Around the arginines of a GrpB family protein: a binder design, step by step

On this patch of the target, an arginine reaches out from a helix among mostly greasy neighbors, and a second arginine sits on a strand close by. Around them lie a loop rich in proline and another carrying a leucine and a tyrosine. The target is a GrpB family protein from Ktedonobacterales, and the binder is a 64-residue minibinder. The structures here are computed, and so is every verdict on binding, which comes from a predicted score for the interface and not from an experiment.

Target sequence: MITIVPYDTDWPEQFMLVARPLRAALGDLALRIDHIGSTSVPDLAAKDIIDVQITVADFACTPQLVTLLGTLGYTQAPGIVSDHVPPLYEGPATDWEKRYFRQPADLRPMHLHVRA

Starting binder sequence: MSEMEKLKERAKELKKLAEENGNKPIPIKVTLNGKEYIIAVTKDDEGKLVVQVLYEGYIFLIKL

The predicted pose of the binder on its target:
């Protein structure tokens, strides 16, 4: 069970430890690799789970992502292809499409989101 | 102004403030129509800034 803990000043470094192998594997396919979510907000108590968002140009590269992330032990969760659209959002629902990958069991708790 | 437009205006201010203060993340809590949002600057793996909004488990980035 993951509980809410005080902000951990190591979280930015822990993001970088996860992000560097991702960048090395993906190269320019990853337009951005962002530290997102509560652990990226200084002084905000959060669950000790690092949220990472990879931005790609479009989802045509998904088979390539599966192969490259697979070399690091990540596996796609194929039933997750979008976020729920927030109530205040007024744009098209397709803006919330994503792909989601689960980390290998030996890595720290984290979530890997891919968006276009 | 809609809730999203108000959030975008606050995001522009927060990003500018972060840039003026050495690219340091600066979170702001914002209440709109009784709902509490957190607007925060975050960084990518190369140190480039982006603004995010956190709301009841949703995380979305604001492109400026």
């Amino acid at each position: 069970m993951i509980t809410i803990v005080p902000y951990d000043t190591d979280w930015p470094e822990q993001f970088m430890l996860v992000a560097r192998p991702l960048r090395a594997a993906l190269g320019d396919l990853a337009l951005r690799i962002d530290h997102i979510g509560s652990t990226s907000v200084p002084d905000l108590a959060a669950k000790d789970i690092i949220d990472v968002q990879i931005t790609v140009a479009d989802f045509a590269c998904t088979p390539q992502l599966v192969t490259l992330l697979g070399t690091l032990g990540y596996t796609q969760a194929p039933g997750i292809v979008s976020d729920h659209v927030p109530p205040l959002y007024e744009g098209p629902a397709t803006d919330w499409e994503k792909r989601y990958f689960r980390q290998p069991a030996d890595l720290r708790p984290m979530h890997l989101h891919v968006r276009a | 102004m809609s809730e999203m437009e108000k959030l975008k205006e606050r995001a522009k201010e927060l990003k500018k403030l972060a840039e003026e203060n050495g690219n340091k993340p600066i979170p702001i809590k914002v209440t709109l129509n009784g709902k509490e949002y957190i607007i925060a600057v975050t960084k990518d793996d190369e140190g480039k800034l982006v603004v995010q909004v956190l709301y009841e488990g949703y995380i979305f980035l604001i492109k400026l």

The helix arginine is the target's Arg23, and the strand arginine is Arg32. In the starting model, the binder's Asp45 pairs with Arg23 and its neighbor Asp44 pairs with Arg32. The binder's strands run past the target's His35 to Val41, while its first helix leans on Leu88 and Tyr89. Each step below mutates the working design, which is the best version so far. Mutations are kept only when the prediction improves.

Q: Asp44, at the end of the binder's second strand, forms a salt bridge with the target's Arg32 and lies close to Asp34, a like charge. Asp45, in the loop that follows, forms a salt bridge with Arg23, shares a backbone hydrogen bond with Ile33 and touches Phe15 and Met16. What is the binding consequence of mutating Asp44 to Glu and Asp45 to Glu together?

A: Strongly reduced binding, by prediction. The model no longer offers a placement worth trusting, so there are no new contacts to read. Glutamate keeps the negative charge but is longer, and that extra length may not fit here. The pair doesn't show which position matters more. The working design stays as it was.

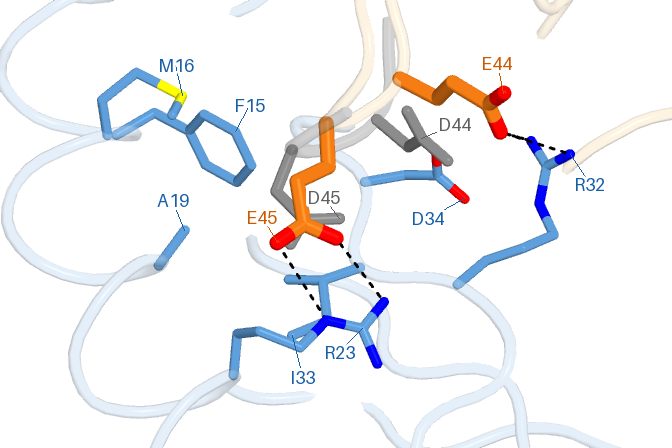
Asp44 to Glu and Asp45 to Glu, old side chains gray and new ones orange, with the target's Arg23, Arg32, Ile33 and Asp34 among the residues in blue. In every panel, a dashed line is a polar contact in that particular model; only those that persist from model to model count as bonds in the text.

Q: Now Asp44 to Glu alone, with Asp45 left in place to hold Arg23. Tighter or looser binding?

A: Much looser, according to the model, and again the binder has no reliable position on the target. This mutation stands alone, so the predicted loss belongs to it. The charge is unchanged, which suggests that the shorter side chain of aspartate suits the spot beside Arg32 and Asp34. The mutation is dropped.

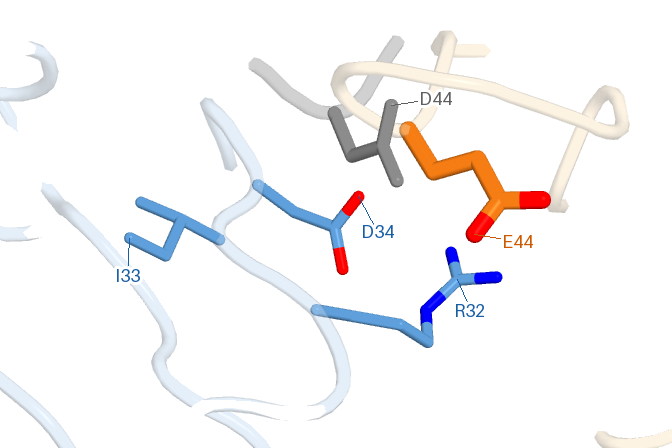
Asp44 to Glu beside the target's Arg32, Ile33 and Asp34.

Q: Glu3, at the start of the binder's helix, only grazes the target's Leu88, and Tyr55, on the third strand, makes similarly light contact with Pro87. How does predicted affinity change with Glu3 to Asp and Tyr55 to Asn?

A: Predicted affinity holds steady. Asp3 now rests against Leu88, while Asn55 has no lasting contact with the target. Both original contacts were slight, so there was probably little to lose. The working design doesn't change.

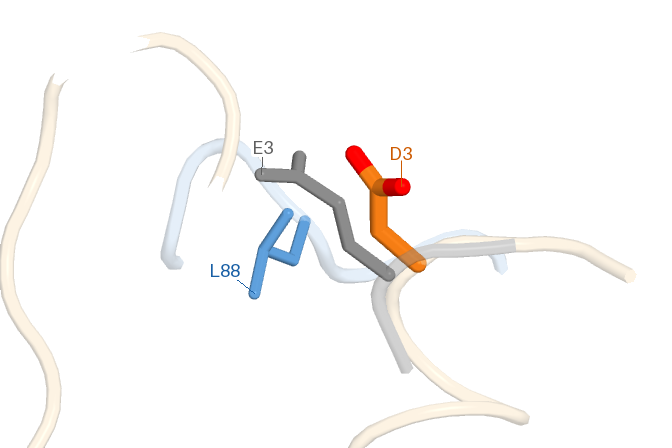
Glu3 to Asp near the target's Leu88.

Q: Ala40, on the second strand, sits against the target's Val41. On the third strand, the backbone of Lys48 hydrogen-bonds to Arg32, and Leu49 brushes the same arginine. What follows for binding from Ala40 to Asp, Lys48 to Leu and Leu49 to Tyr?

A: Far weaker binding is predicted, with no dependable pose left to inspect. Asp40 would put a charge against greasy Val41, a plausible source of trouble, but three mutations arrive together and the blame can't be divided. None is kept.

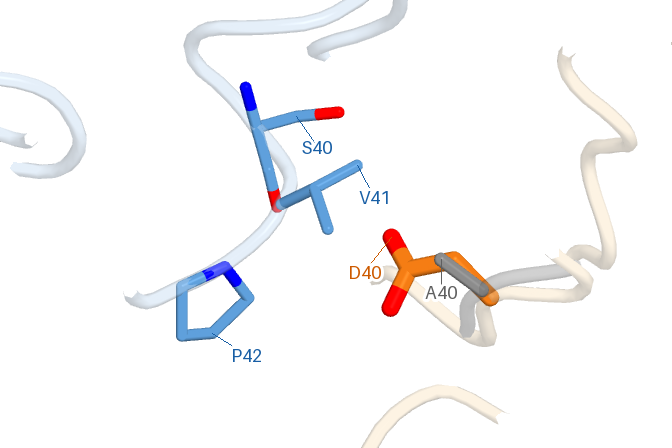
Ala40 to Asp near the target's Ser40, Val41 and Pro42.

Q: Asp45 still holds Arg23, and Ile59, on the fourth strand, nestles against the target's Ile36 and Gly37. Tighter or looser with Asp45 to Lys and Ile59 to Glu?

A: Looser by a wide margin, the model predicts, and the binder's placement becomes uncertain. Lys45 would set positive charge against positive Arg23, and Glu59 would bring a charge to a greasy contact. Either could hurt, and this step can't separate them. The working design stands.

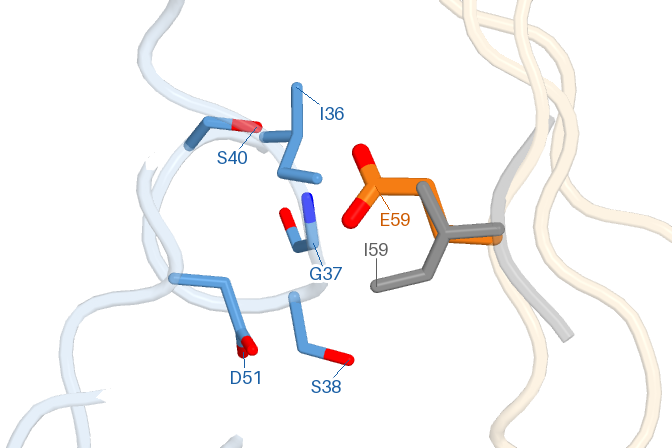
Ile59 to Glu, laid onto the earlier design's pose, near the target's Ile36, Gly37 and Ser38.

Q: Asp44 returns, still paired with Arg32 and still near Asp34. Describe the change in predicted affinity when Asp44 becomes Lys.

A: Predicted affinity falls sharply, and the modelled complex loses its definition. Lysine might have welcomed Asp34, but it carries the same charge as Arg32, so the likely cost is a salt bridge traded for repulsion. This too is a single mutation, so the loss is its own. Asp44 stays.

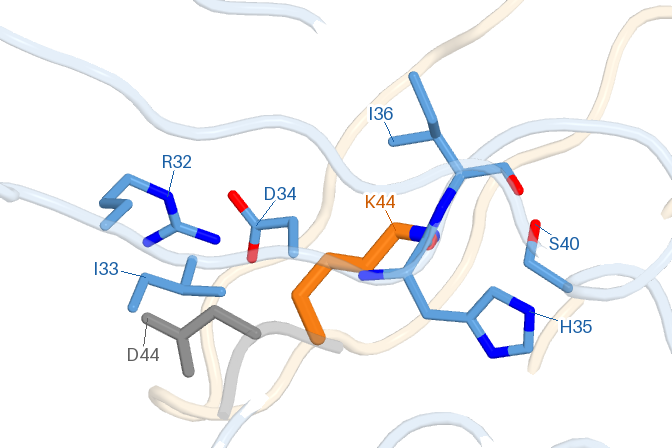
Asp44 to Lys among the target's Arg32, Ile33 and Asp34.

Q: Pro27, on the first strand, touches the target's Val41. Thr42, on the second, lies against His35, and its side chain hydrogen-bonds to the backbone there. What do Pro27 to Phe and Thr42 to Met do to binding?

A: They reduce it greatly, by prediction, and no pose can be read with confidence. Both newcomers are larger and greasy, so crowding is one possible reason, though the two effects can't be told apart. Both are set aside.

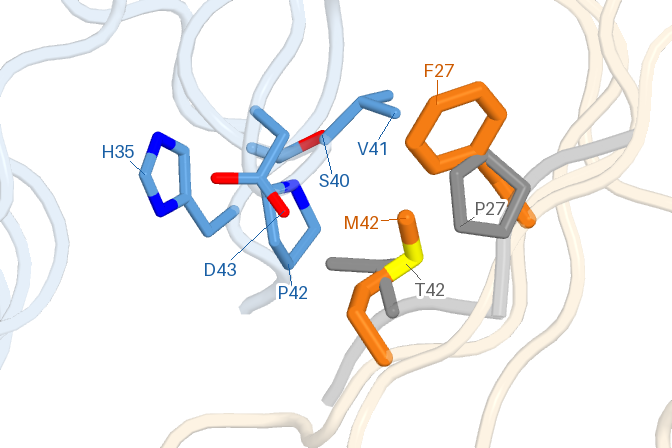
Pro27 to Phe and Thr42 to Met near the target's His35, Val41 and Pro42.

Q: Val50, on the third strand, lies against the target's Arg32. Tighter or looser after Val50 to Ile?

A: Neither, really, in the model's estimate. Ile50 rests on Arg32 just as valine did. The two side chains are alike in shape and greasiness, which probably explains the flat result. Valine remains.

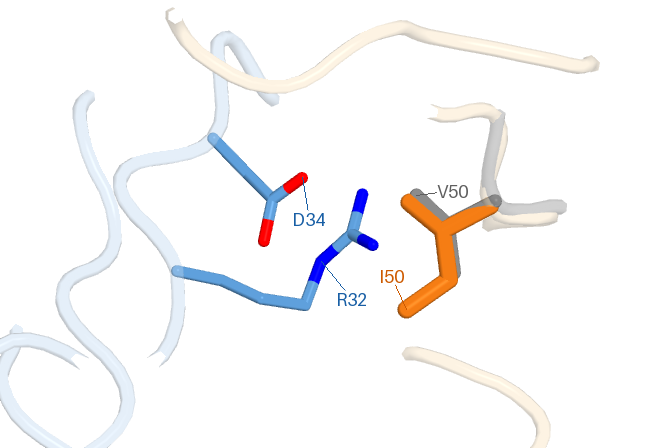
Val50 to Ile near the target's Arg32 and Asp34.

Q: Arg10 lies on the binder's helix and has no steady contact with the target. How does predicted affinity respond to Arg10 to Lys?

A: Predicted affinity rises. Lys10 doesn't touch the target either, and the positive charge is preserved, so the contacts don't explain the gain. Lys10 is carried forward into the working design.

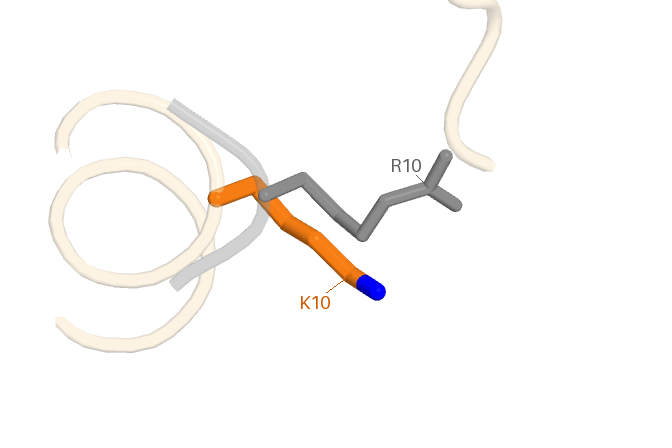
Arg10 to Lys on the binder's helix, with no target residue close enough to be drawn.

Q: In the updated design, Asp45 keeps its salt bridge with Arg23 and its backbone bond with Ile33. Leu54, on the third strand, packs against the target's Gly37, Ser38 and Val41. What is the consequence of Asp45 to Glu with Leu54 to Gln?

A: Severely reduced binding is predicted, without a credible pose. Glu45 keeps the charge but is longer, and Gln54 swaps a greasy side chain for a polar one. Either may contribute, and neither can be singled out. The working design is unchanged.

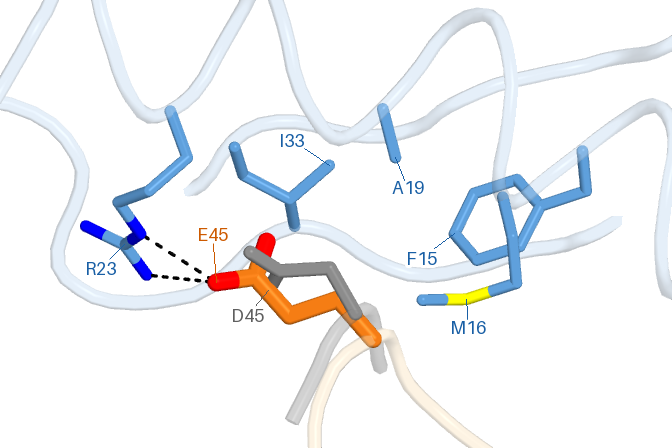
Asp45 to Glu near the target's Phe15, Arg23 and Ile33.

Q: Pro27 touches Val41, while Glu36, on the second strand, and Gly47, at the start of the third, have no steady target contacts. Tighter or looser with Pro27 to Lys, Glu36 to Lys and Gly47 to Glu?

A: About the same, as modelled. Lys27 keeps Val41 and adds side-chain hydrogen bonds to the backbone of Pro42 and Asp43. Positions 36 and 47 still touch nothing. Elsewhere, the binder's Thr42 and Lys43 lose their hydrogen bonds to His35, which may offset the gain. The trio isn't adopted.

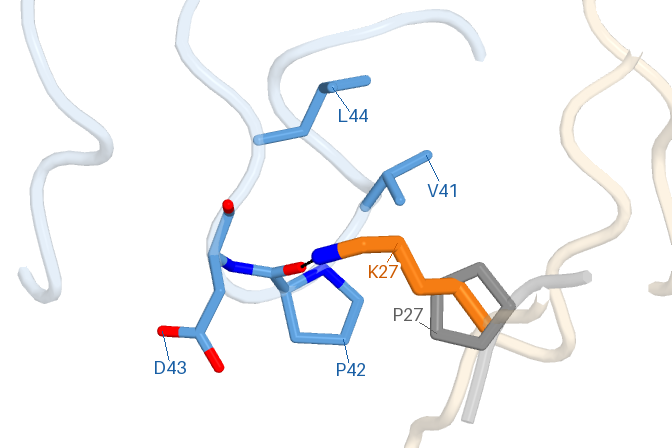
Pro27 to Lys near the target's Val41, Pro42 and Asp43.

Q: Met4, on the helix, packs against the target's Tyr89, and Lys6 touches nothing steadily. Describe the predicted effect of Met4 to Glu and Lys6 to Glu.

A: Predicted affinity falls. Glu4 gains a side-chain hydrogen bond to the backbone of Glu90, but its charge sits near that residue's like charge, and repulsion may outweigh the bond. Glu6 makes no contact, though its part in the loss can't be excluded. Both are dropped.

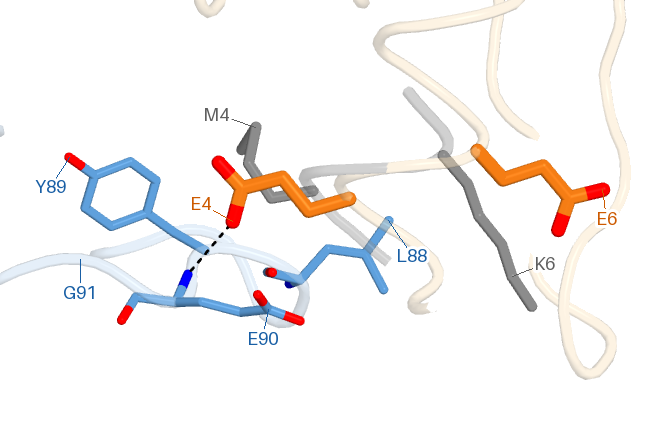
Met4 to Glu and Lys6 to Glu near the target's Leu88, Tyr89 and Glu90.

Q: Pro25, in the loop before the first strand, has no steady contact in the working design. Pro27 touches Val41, and Leu61, on the fourth strand, packs on the target's Gln53. What happens to binding with Pro25 to Ile, Pro27 to Lys and Leu61 to Ile?

A: Enhanced binding, by prediction. Ile25 now packs on Pro42, and Lys27 again keeps Val41 while bonding to the backbone of Pro42 and Asp43. Ile61 touches Ile36 and Gln53 only lightly. The added contacts around Pro42 may help, but the credit belongs to the set. All three join Lys10 in the working design.

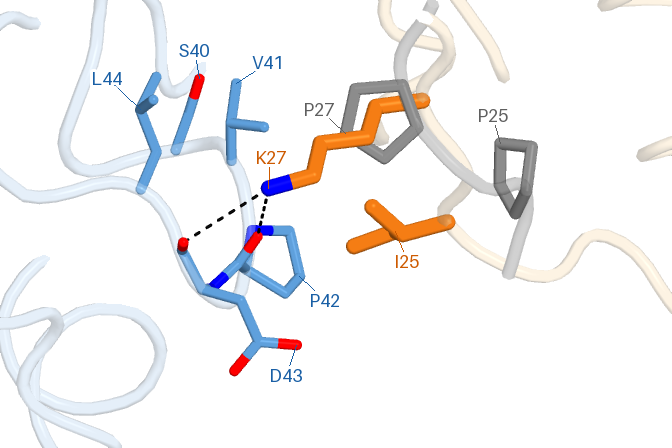
Pro25 to Ile and Pro27 to Lys near the target's Val41, Pro42 and Asp43.

Q: Glu36 and Ile39, both on the second strand, make no steady target contact. Tighter or looser after Glu36 to Lys and Ile39 to Leu?

A: No real difference is predicted. The new side chains don't reach the target either, which fits the flat result. Small shifts elsewhere cut both ways: the binder's Ile61 gains Ile36 and Asp34, while Met4 loses Tyr89. Neither mutation is kept.

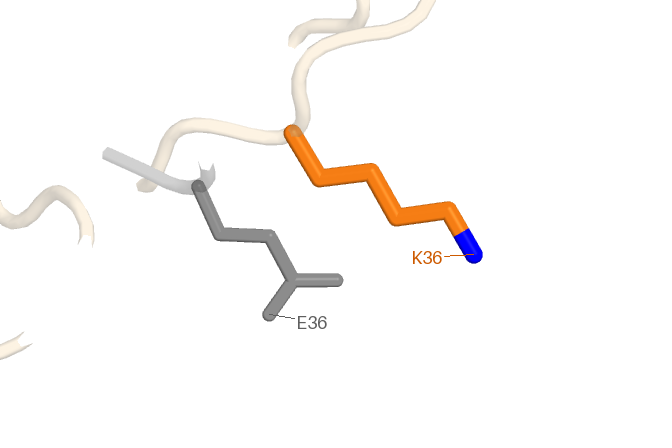
Glu36 to Lys on the binder's second strand, with no target residue close enough to be drawn.

Q: Tyr58, on the fourth strand, packs against the target's Pro86. How does predicted affinity change with Tyr58 to Ser?

A: Predicted affinity falls. Ser58 has no steady contact with the target, and the binder's Phe60 also lets go of Leu88. Serine is small and polar, so it probably can't replace the broad aromatic face that met the proline. As a lone mutation, it owns this loss. Tyrosine stays.

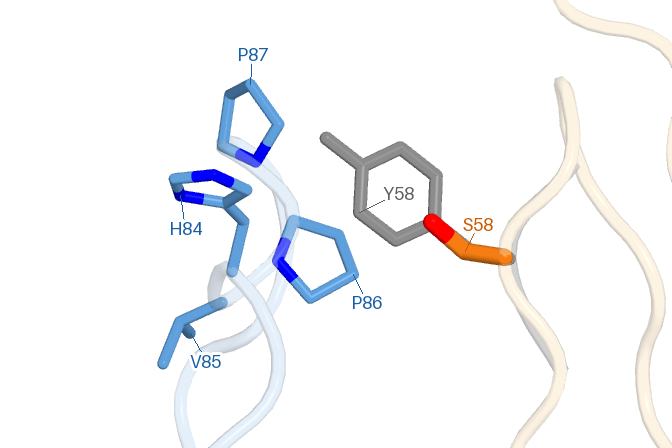
Tyr58 to Ser near the target's His84, Pro86 and Pro87.

Q: Met4 touches Leu88, Tyr89 and Glu90, Ala40 touches Val41, and Tyr55 packs on Leu88. What is the consequence of Met4 to Leu, Ala40 to Ile and Tyr55 to Arg?

A: Essentially unaltered binding, the model suggests. Leu4 keeps Tyr89 and Glu90, and Ile40 keeps Val41, as might be expected when one greasy side chain replaces another. Arg55 loses Leu88, and the binder's Ile25 and Lys27 give up some contacts, while Lys63 gains a bond to the backbone of Ala116. The working design holds.

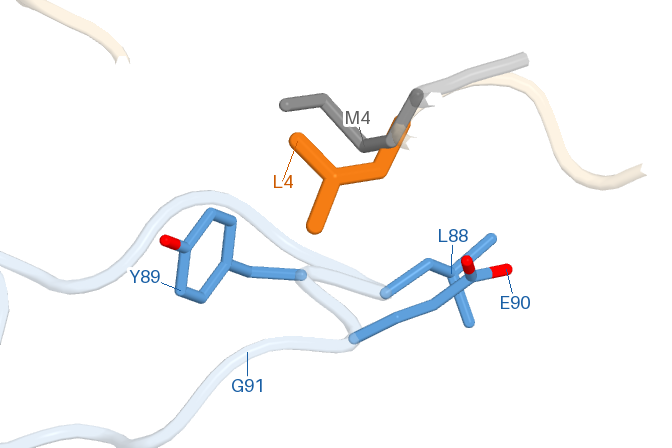
Met4 to Leu near the target's Leu88, Tyr89 and Glu90.

Q: Ile39 to Leu and Gly47 to Glu have each appeared before in other company. Neither original residue has a steady contact. Tighter or looser when the two are combined?

A: Tighter, by prediction. Leu39 and Glu47 still don't touch the target. Lys27 gains packing against Pro42 and Asp43, while Met4 loses Tyr89 and the backbone of Leu49 loses its bond to Arg32. These mixed changes don't clearly explain the gain, and the pair can't be split. Both mutations are carried forward.

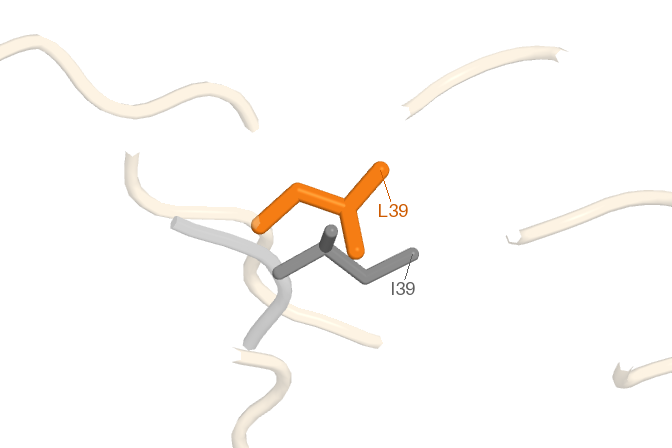
Ile39 to Leu on the binder's second strand, with no target residue close enough to be drawn.

That working design is the overall best, and it is predicted to bind far better than the start. It carries Lys10, Ile25, Lys27, Leu39, Glu47 and Ile61.

Final binder sequence: MSEMEKLKEKAKELKKLAEENGNKIIKIKVTLNGKEYILAVTKDDEEKLVVQVLYEGYIFIIKL

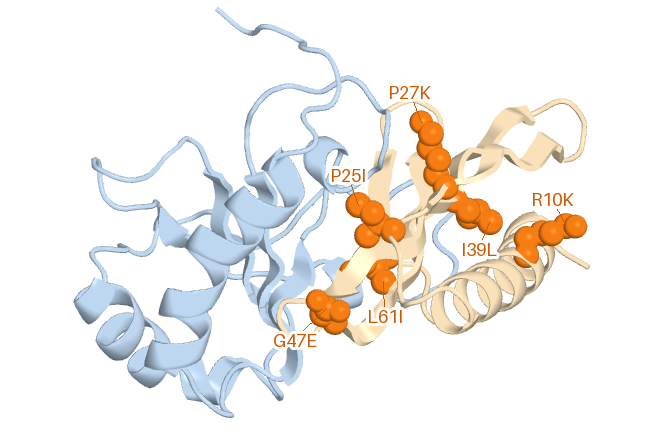
The whole final complex, target pale blue and binder pale orange, with the side chains that differ from the start shown as orange spheres.

What does this target want from a binder? The predictions favor a short acid at position 44, facing Arg32: aspartate holds, while glutamate and lysine each fail badly on their own. Position 45, facing Arg23, also seems to want aspartate, though every replacement there was tested alongside another mutation. Position 58 favors a broad aromatic side chain against Pro86, and serine is a poor substitute. Around Val41 and Pro42, a lysine at 27 can combine packing with hydrogen bonds, and an isoleucine at 25 can add greasy contact, but their benefit was seen only as part of a set. Small or greasy residues suit position 40, and greasy ones suit position 4. Charge at either spot came with losses, as did a charge at 59 and a polar side chain at 54, always in mixed company. Finally, positions 10, 39 and 47 are reminders that a predicted gain can come from residues that never touch the target, for reasons the contacts don't reveal.